User: The target is a chitinase, a chitin-cleaving enzyme, from the fungus Grifola frondosa, and the sequence may cover just one domain.

Target sequence: MALAFLLSSKPFDQAAAWAALPADQRATIKSQYSSAGISIIVSAFGSTEEPTTQGVDPTSTANTMAQFVLNNGLDGIDVDYEDLDAMNAKNGAAEAWLTTFTQTLRTQLPKGQFILTHARQ

Starting minibinder, 85 residues: QRTLTAEVRPRNPGVEVGVRVLYDPATDIAYVLAPLRIPLRSGRERDFLMIVPIEMNGRDEATAVATFTDPDGRIRVFDVTVRLN

Predicted complex (target, then binder):
């Protein structure tokens, strides 16, 4: 179950609403859903974001987003990368960006402890 | 025994909505938790959590209008009611 969206520059909409909750309320909500077998993750980017095309640094962005997951008690992150201009260039830039971004996320969000998924379009 | 219940009604069809509510007595705020199953234009369904904080201000019933913007950019609108029974 996802909070839409964590943008390259800031949390937005439900990601921002989650961060604005008192920490004890975040812990309570997470505990209730976890007891039902439901994880709470954040969804990154979305259709309005073009991080590769706009020259956003994948390493610094991944570190900021991993800290958001850790600091707000989330179970992980779903990477909803939709930079169509970079993908349609077919020069490997989108793949290289996502590889660096994902590897950097995993340095702070260990596999087996945190969910990391990629939305496929 | 007093209970806090909530209802979340989508204004447009096609969205499945769950409901849970948490109450913070220190602030008199009810947090309505609404899992949403959203059909996307791709044909896939995705599950999102919508969180609606409602200030009760000592009332036994409160209402709000909540909005959610989905990944396709569509705005979904919900009528939210919280009741203390």
């Amino acid at each position: 179950m996802a909070l839409a969206f964590l943008l390259s520059s800031k949390p937005f909409d439900q990601a921002a609403a989650w961060a604005a909750l008192p920490a004890d309320q975040r812990a309570t909500i997470k505990s209730q859903y976890s007891s039902a077998g439901i994880s709470i993750i954040v969804s990154a980017f979305g259709s309005t974001e073009e991080p590769t095309t706009q020259g956003v640094d994948p390493t610094s962005t991944a570190n900021t987003m991993a800290q958001f997951v850790l600091n707000n008690g989330l179970d992980g992150i779903d990477v909803d990368y939709e930079d169509l201009d970079a993908m349609n260039a077919k020069n490997g830039a989108a793949e290289a960006w996502l590889t660096t971004f994902t590897q950097t996320l995993r340095t702070q969000l260990p596999k087996g402890q945190f969910i990391l998924t990629h939305a496929r379009q | 025994q007093r209970t806090l219940t909530a209802e979340v009604r989508p204004r447009n069809p096609g969205v499945e909505v769950g409901v849970r509510v948490l109450y913070d007595p220190a602030t008199d705020i009810a947090y309505v938790l609404a899992p949403l199953r959203i059909p996307l234009r791709s044909g896939r369904e995705r599950d999102f959590l919508m969180i609606v904080p409602i200030e009760m201000n000592g009332r036994d019933e409160a209402t709000a209008v909540a909005t959610f913007t989905d990944p396709d950019g569509r705005i979904r609108v919900f009528d939210v009611t919280v009741r203390l029974n």

Where does the binder sit?

Reply: It lies against the target's N-terminal strand, Met1 to Phe5, and a neighboring helical surface that includes Trp18, Ile29 and Tyr33. The target's acidic Asp78 and Asp80 also border the site. All structures and changes in binding described here are predictions, not measurements.

User: What does P35D+F68T do to the starting binder?

Reply: The binder's Pro35, on strand 3, rests against target Met1 and Tyr33, while its Phe68, on strand 5, meets target Gln14. Predicted affinity rises, making this the best design so far. Asp35 keeps both contacts and adds a hydrogen bond to Tyr33, and Thr68 forms one with target Asp13. Either new bond could help, but the two mutations are not tested separately.

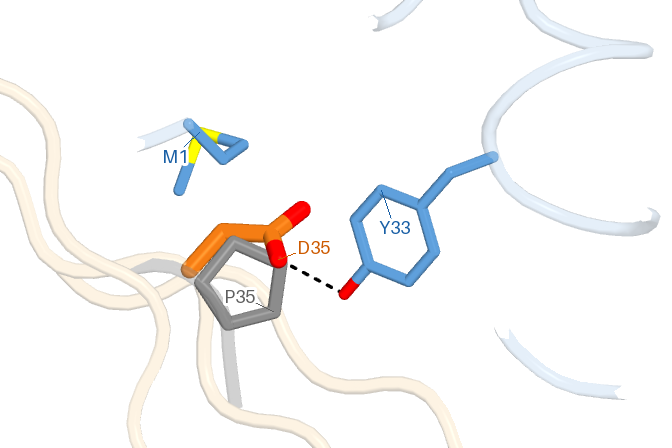
P35D beside target Met1 and Tyr33, with the old side chain gray, the new one orange and target residues blue. Each close-up shows one of several predicted models, with close polar atoms joined by dashes; the text goes by what most predictions agree on, which may be fewer bonds.

User: What about adding F48N?

Reply: Phe48, on binder strand 4, lies against target Ala2 and Ala4. The modelled interaction gets stronger, so this mutation is carried forward too. Asn48 only grazes those alanines and Met1, which does not explain the gain. Elsewhere, binder Arg46 regains a salt bridge to target Asp80 that the previous step removed, although a few other contacts disappear. The smaller side chain may let the strand settle differently.

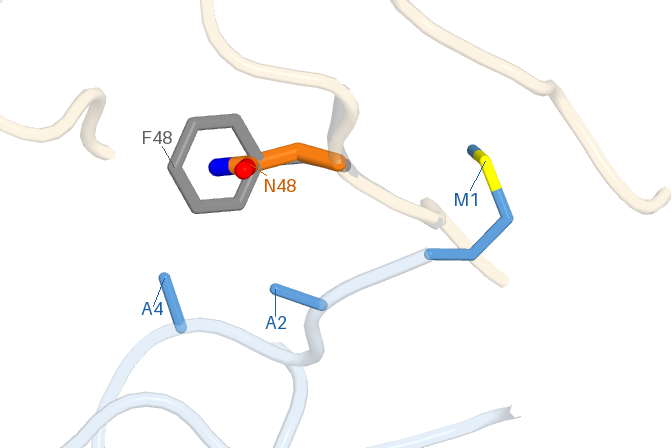
F48N with target Met1, Ala2 and Ala4.

User: How does L36I+D70A compare with that design?

Reply: The binder's Leu36, on strand 3, and Asp70, on strand 5, only brush target Met1 and Phe5, respectively. The variant is predicted to bind far worse and is dropped. Ile36 has no lasting target contact, and Ala70 still brushes Phe5. These small differences do not account for the loss, so one of the original residues may support the binder's own shape.

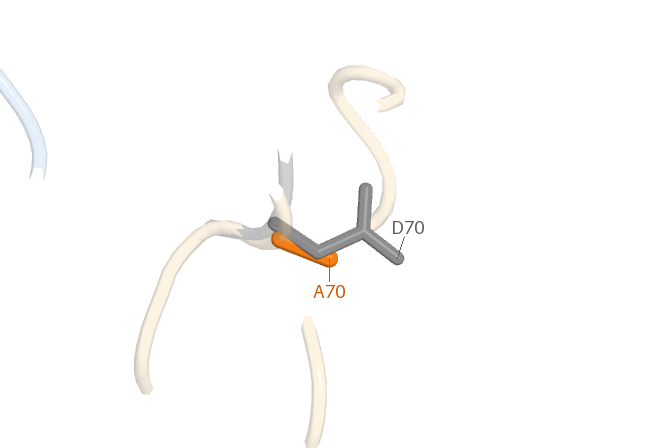
D70A, with no target residue near enough to be drawn.

User: And R20S+T68R?

Reply: Arg20, on binder strand 2, leans on target Tyr33, and binder Thr68 hydrogen-bonds to target Asp13. Predicted affinity falls sharply, and neither mutation is kept. Ser20 bonds to target Gln32 instead, while Arg68 only skims target Ala4, Asp13 and Gln14, forming no salt bridge despite the nearby acid. Losing either original contact could be responsible.

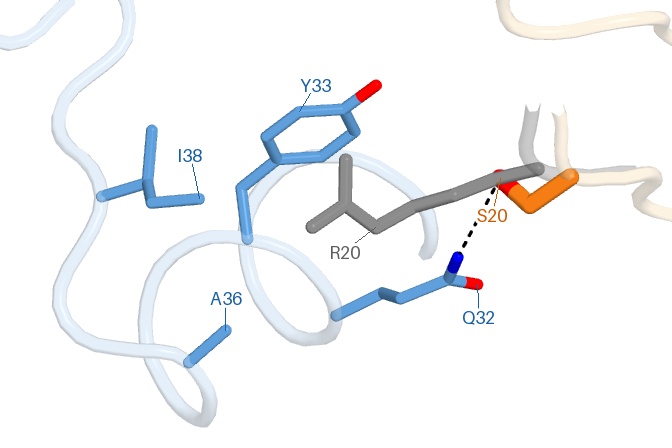
R20S with target Gln32, Tyr33, Ala36 and Ile38.

User: What happens with L33V+D70Y?

Reply: Leu33, on binder strand 3, sits against target Ile29 and Tyr33, and binder Asp70 lightly touches target Phe5. The modelled interaction gets much weaker, so the best design so far stands. Val33 reaches the same partners and Tyr70 stays marginal, but binder Pro71 loses its contact with Phe5. A second large loss involving Asp70 suggests that it positions the adjoining loop, though the shorter valine may also fit less snugly.

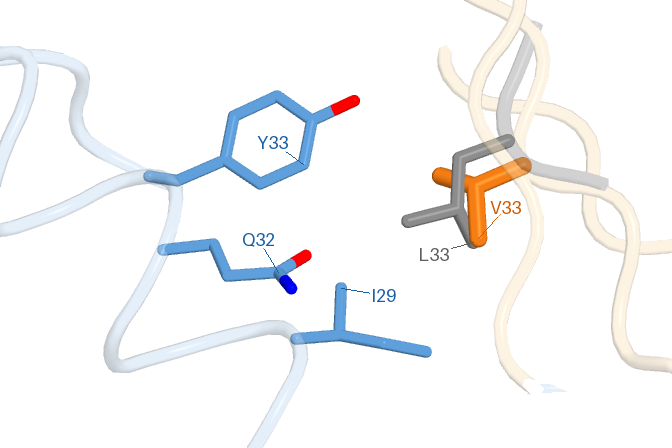
L33V with target Ile29, Gln32 and Tyr33.

User: What does L22K+D47E do?

Reply: Leu22, on binder strand 2, contacts target Thr28 and Ile29. Asp47, on binder strand 4, touches target Met1 and shares a backbone hydrogen bond with target Ala2. Predicted affinity decreases greatly, and the variant is discarded. The binder adopts a different pose, with Lys22 faintly touching target Glu95, and Glu47 near target Asn88 and Lys90. One or both mutations apparently disfavor the original arrangement.

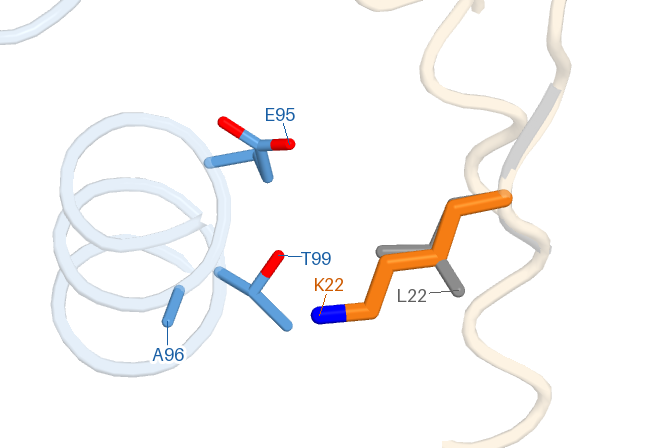
L22K with target Glu95, Ala96 and Thr99, the old binder laid onto the new pose.

User: And L22E+D47E?

Reply: This again replaces the binder leucine beside target Thr28 and Ile29 and the aspartate beside target Met1 and Ala2. Predicted affinity is about unchanged, and the variant is not adopted. Glu22 touches Ile29 and hydrogen-bonds to target Gln32, while Glu47 preserves the aspartate's contacts. Since both variants share Glu47, lysine looks like the earlier problem. Glutamate may offset reduced nonpolar contact with its new bond.

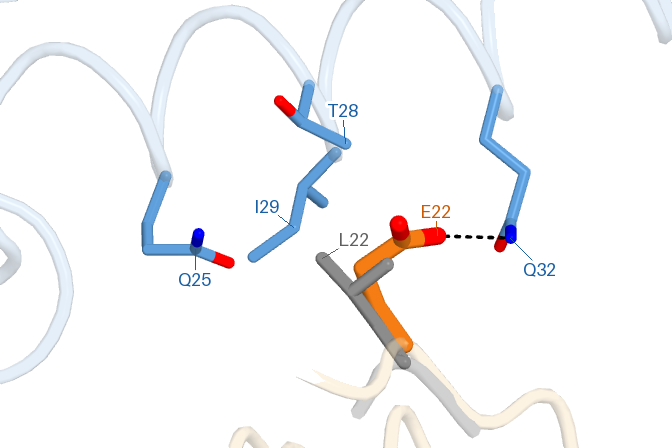
L22E with target Gln25, Thr28, Ile29 and Gln32.

User: How does R44N+V82A fare?

Reply: Arg44, on binder strand 4, lies against target Arg120, while Val82, on binder strand 6, has no consistent target contact. This variant is predicted to bind better and becomes the best design so far. Neither new residue steadily touches the target. Removing repulsion between the two positively charged arginines is a plausible reason, though a contribution from V82A cannot be excluded.

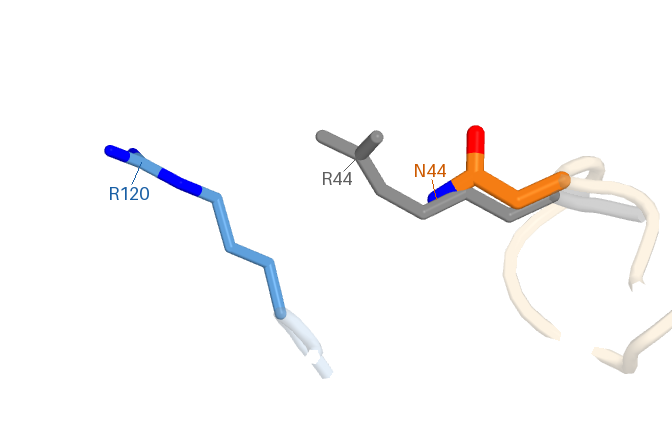
R44N with target Arg120.

User: What about L22I on that design?

Reply: Binder Leu22 still rests on target Thr28 and Ile29. The modelled interaction stays about as strong, so leucine remains. Ile22 meets the same two residues, which suggests that this patch of helix accepts either branching pattern in a nonpolar side chain of this size.

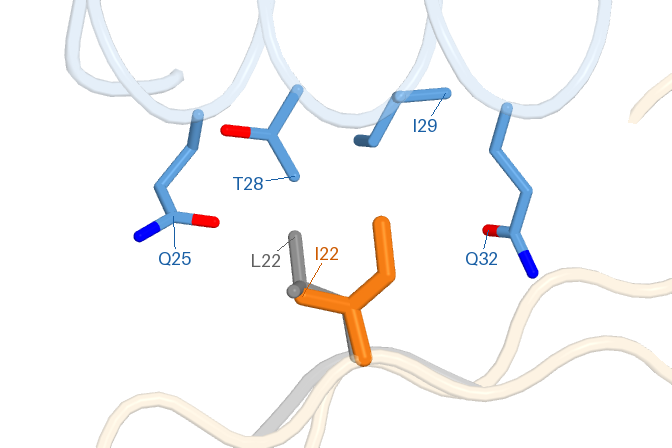
L22I with target Gln25, Thr28, Ile29 and Gln32.

User: What comes of R46K+D72I?

Reply: Arg46, on binder strand 4, forms a salt bridge with target Asp80, and the binder's loop residue Asp72 grazes target Ser47. Predicted affinity falls steeply, and the pair is set aside. Lys46 bridges to target Asp78 instead and hydrogen-bonds to target Ser43, while Ile72 remains peripheral. Binder Leu49 loses target Tyr33, and binder Pro71 loses target Phe5. Either mutation may shift the binder enough to loosen this packing, even though the positive charge is conserved.

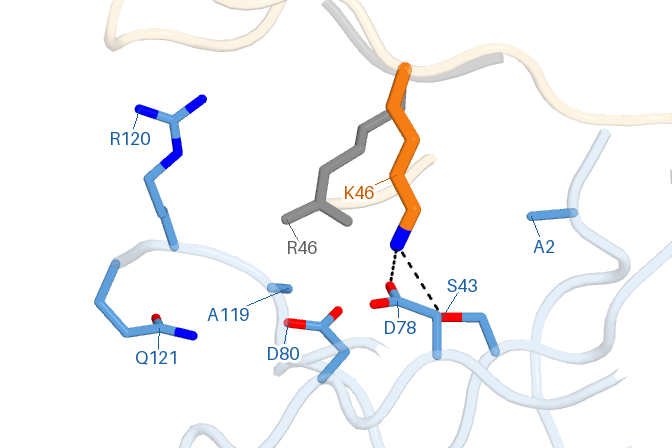
R46K with nearby target residues, including Ser43, Asp78 and Asp80.

User: And L33M alone?

Reply: Binder Leu33 contacts target Ile29 and Tyr33. The variant is predicted to bind about equally well and is not carried forward. Met33 keeps both partners, probably because its flexible, nonpolar chain can fill the same space. Elsewhere, binder Val21 gains a backbone hydrogen bond to target Gln32, while binder Ile51 loses touch with target Leu21.

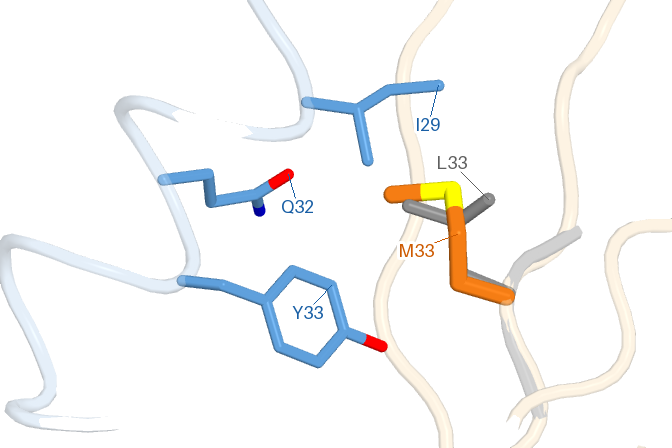
L33M with target Ile29, Gln32 and Tyr33.

User: What about L33I+T69I?

Reply: Alongside that same leucine at target Ile29 and Tyr33, this changes Thr69 on binder strand 5, whose backbone bonds to target Asp13. There is a large decrease in predicted affinity, so both original residues stay. Ile33 and Ile69 preserve those contacts, and Ile69 adds target Phe12, leaving the loss unexplained. Isoleucine and valine both branch near the backbone and may suit position 33 less than leucine or methionine, but neither is tested alone.

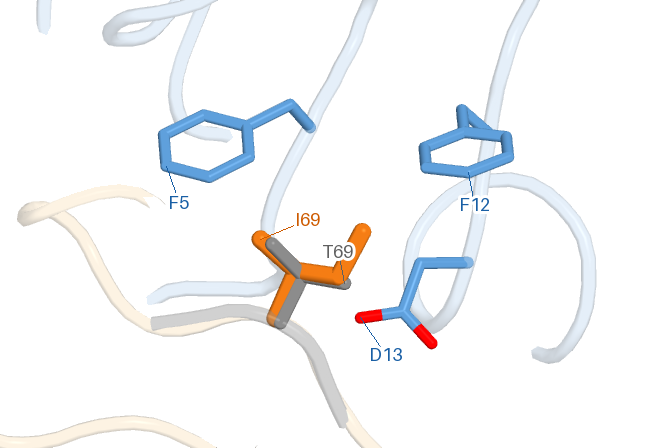
T69I with target Phe5, Phe12 and Asp13.

User: What does L49D do?

Reply: Leu49, on binder strand 4, nestles among target Met1, Leu3, Tyr33 and Ile40, and its backbone pairs with that of target Ala2. The variant is predicted to bind much worse and is rejected. It cannot be placed reliably on the target, so its contacts are unknown. Burying a short, charged side chain among these largely nonpolar residues is probably costly.

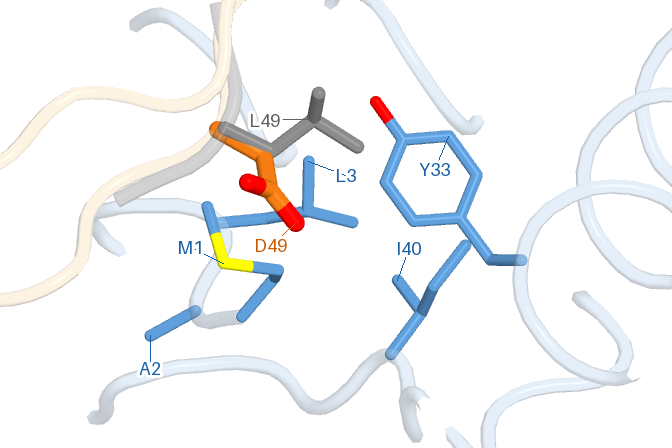
L49D laid onto the earlier design's pose, with target Met1, Ala2, Leu3, Tyr33 and Ile40.

User: How about L33E+D35W?

Reply: Binder Leu33 touches target Ile29 and Tyr33, while binder Asp35 touches target Met1 and hydrogen-bonds to Tyr33. The modelled interaction becomes far weaker, and neither mutation is retained. Both new residues contact and hydrogen-bond to Tyr33, and Trp35 reaches target Ile38 as well as Met1. However, Glu33 loses Ile29, and binder Arg20 loses Tyr33. Charge on a nonpolar patch, crowding by tryptophan, or both may outweigh the additions.

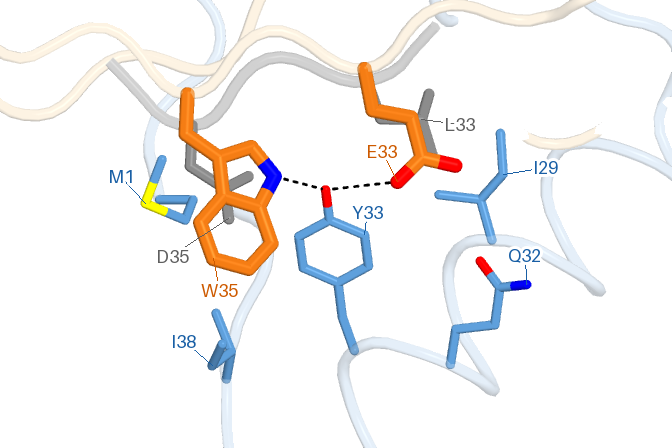
L33E+D35W with target Met1, Ile29, Gln32, Tyr33 and Ile38.

User: What happens with R20I?

Reply: Binder Arg20 lies against target Tyr33. Predicted affinity falls a long way, so arginine stays. No dependable pose emerges for the variant. Arginine's long chain and flat, charged tip may suit the aromatic ring in a way that isoleucine cannot match, which also fits the loss in the variant containing Ser20.

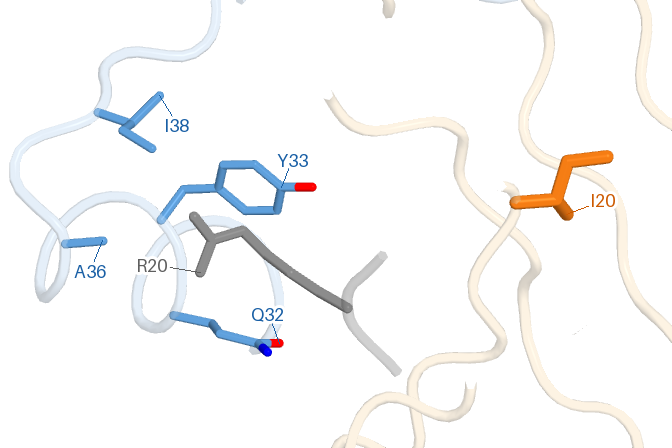
R20I laid onto the earlier design's pose, with target Gln32, Tyr33, Ala36 and Ile38.

User: And D35N+R46H?

Reply: Binder Asp35 contacts target Met1 and Tyr33, hydrogen-bonding to the latter, and binder Arg46 pairs with target Asp80. This variant is predicted to bind worse, leaving the best design so far in place. Asn35 retains the aspartate's contacts, whereas His46 merely brushes target Ala2. The missing salt bridge is the likelier cause, since histidine is shorter and mostly neutral, but the mutations are not separated.

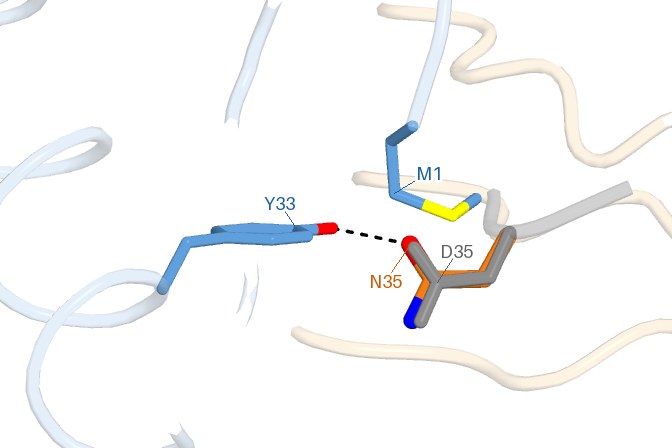
D35N with target Met1 and Tyr33.

User: What does L49S do?

Reply: Binder Leu49 fills the space between target Met1, Leu3, Tyr33 and Ile40, with a backbone bond to target Ala2. Predicted affinity decreases sharply, and the mutation is dropped. The binder moves to another pose, where Ser49 touches target Met87 and Lys90 and its backbone bonds to target Asn88. Because uncharged serine also fares badly, losing leucine's nonpolar bulk probably matters in both variants at this position.

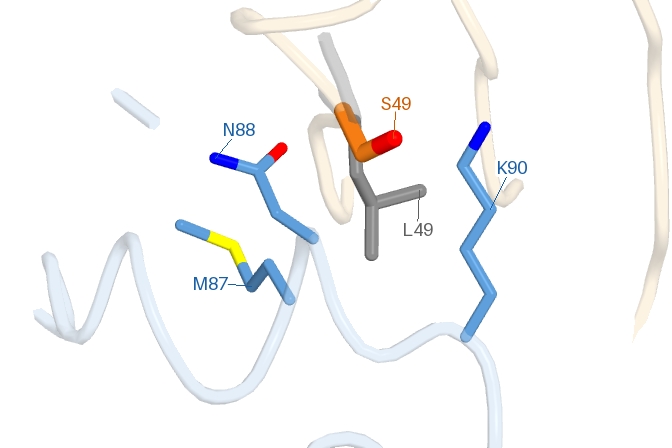
L49S with target Met87, Asn88 and Lys90, the old binder laid onto the new pose.

User: Which design is best overall?

Reply: It is the one carrying P35D+R44N+F48N+F68T+V82A, which is predicted to bind far better than the start and has a confidently modelled interface.

Final sequence: QRTLTAEVRPRNPGVEVGVRVLYDPATDIAYVLADLRIPLRSGNERDNLMIVPIEMNGRDEATAVATTTDPDGRIRVFDVTARLN

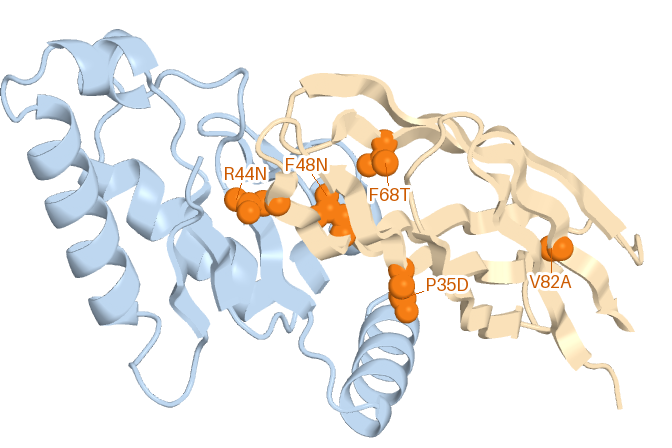
The whole final complex, with the target pale blue, the binder pale orange and side chains that differ from the start as orange spheres.

User: What does this target want from a binder?

Reply: The predictions favor a strand that pairs with the backbone of target Ala2 through binder positions 47 and 49, with a nonpolar side chain such as leucine at 49. Around target Ile29 and Tyr33, they favor binder Arg20, leucine or methionine at 33, and a small hydrogen-bonding residue such as aspartate at 35. Binder Tyr31, Ile51 and Pro71 extend the contact to target Leu21, Trp18 and Phe5, respectively, though no mutation tests them.

Among polar contacts, the favored design pairs binder Arg46 with target Asp80 and binder Thr68 with target Asp13, both supported only by paired mutations. Binder position 48 does better with asparagine than phenylalanine, and 22 accepts leucine, isoleucine or, alongside Glu47, glutamate.

The clearest things to avoid in the binder are small polar or acidic residues at 49, isoleucine at 20 and probably lysine at 22. With less certainty, the predictions also discourage positive charge beside target Arg120, replacing binder Asp70 or Arg46, and putting valine, isoleucine or glutamate at binder position 33.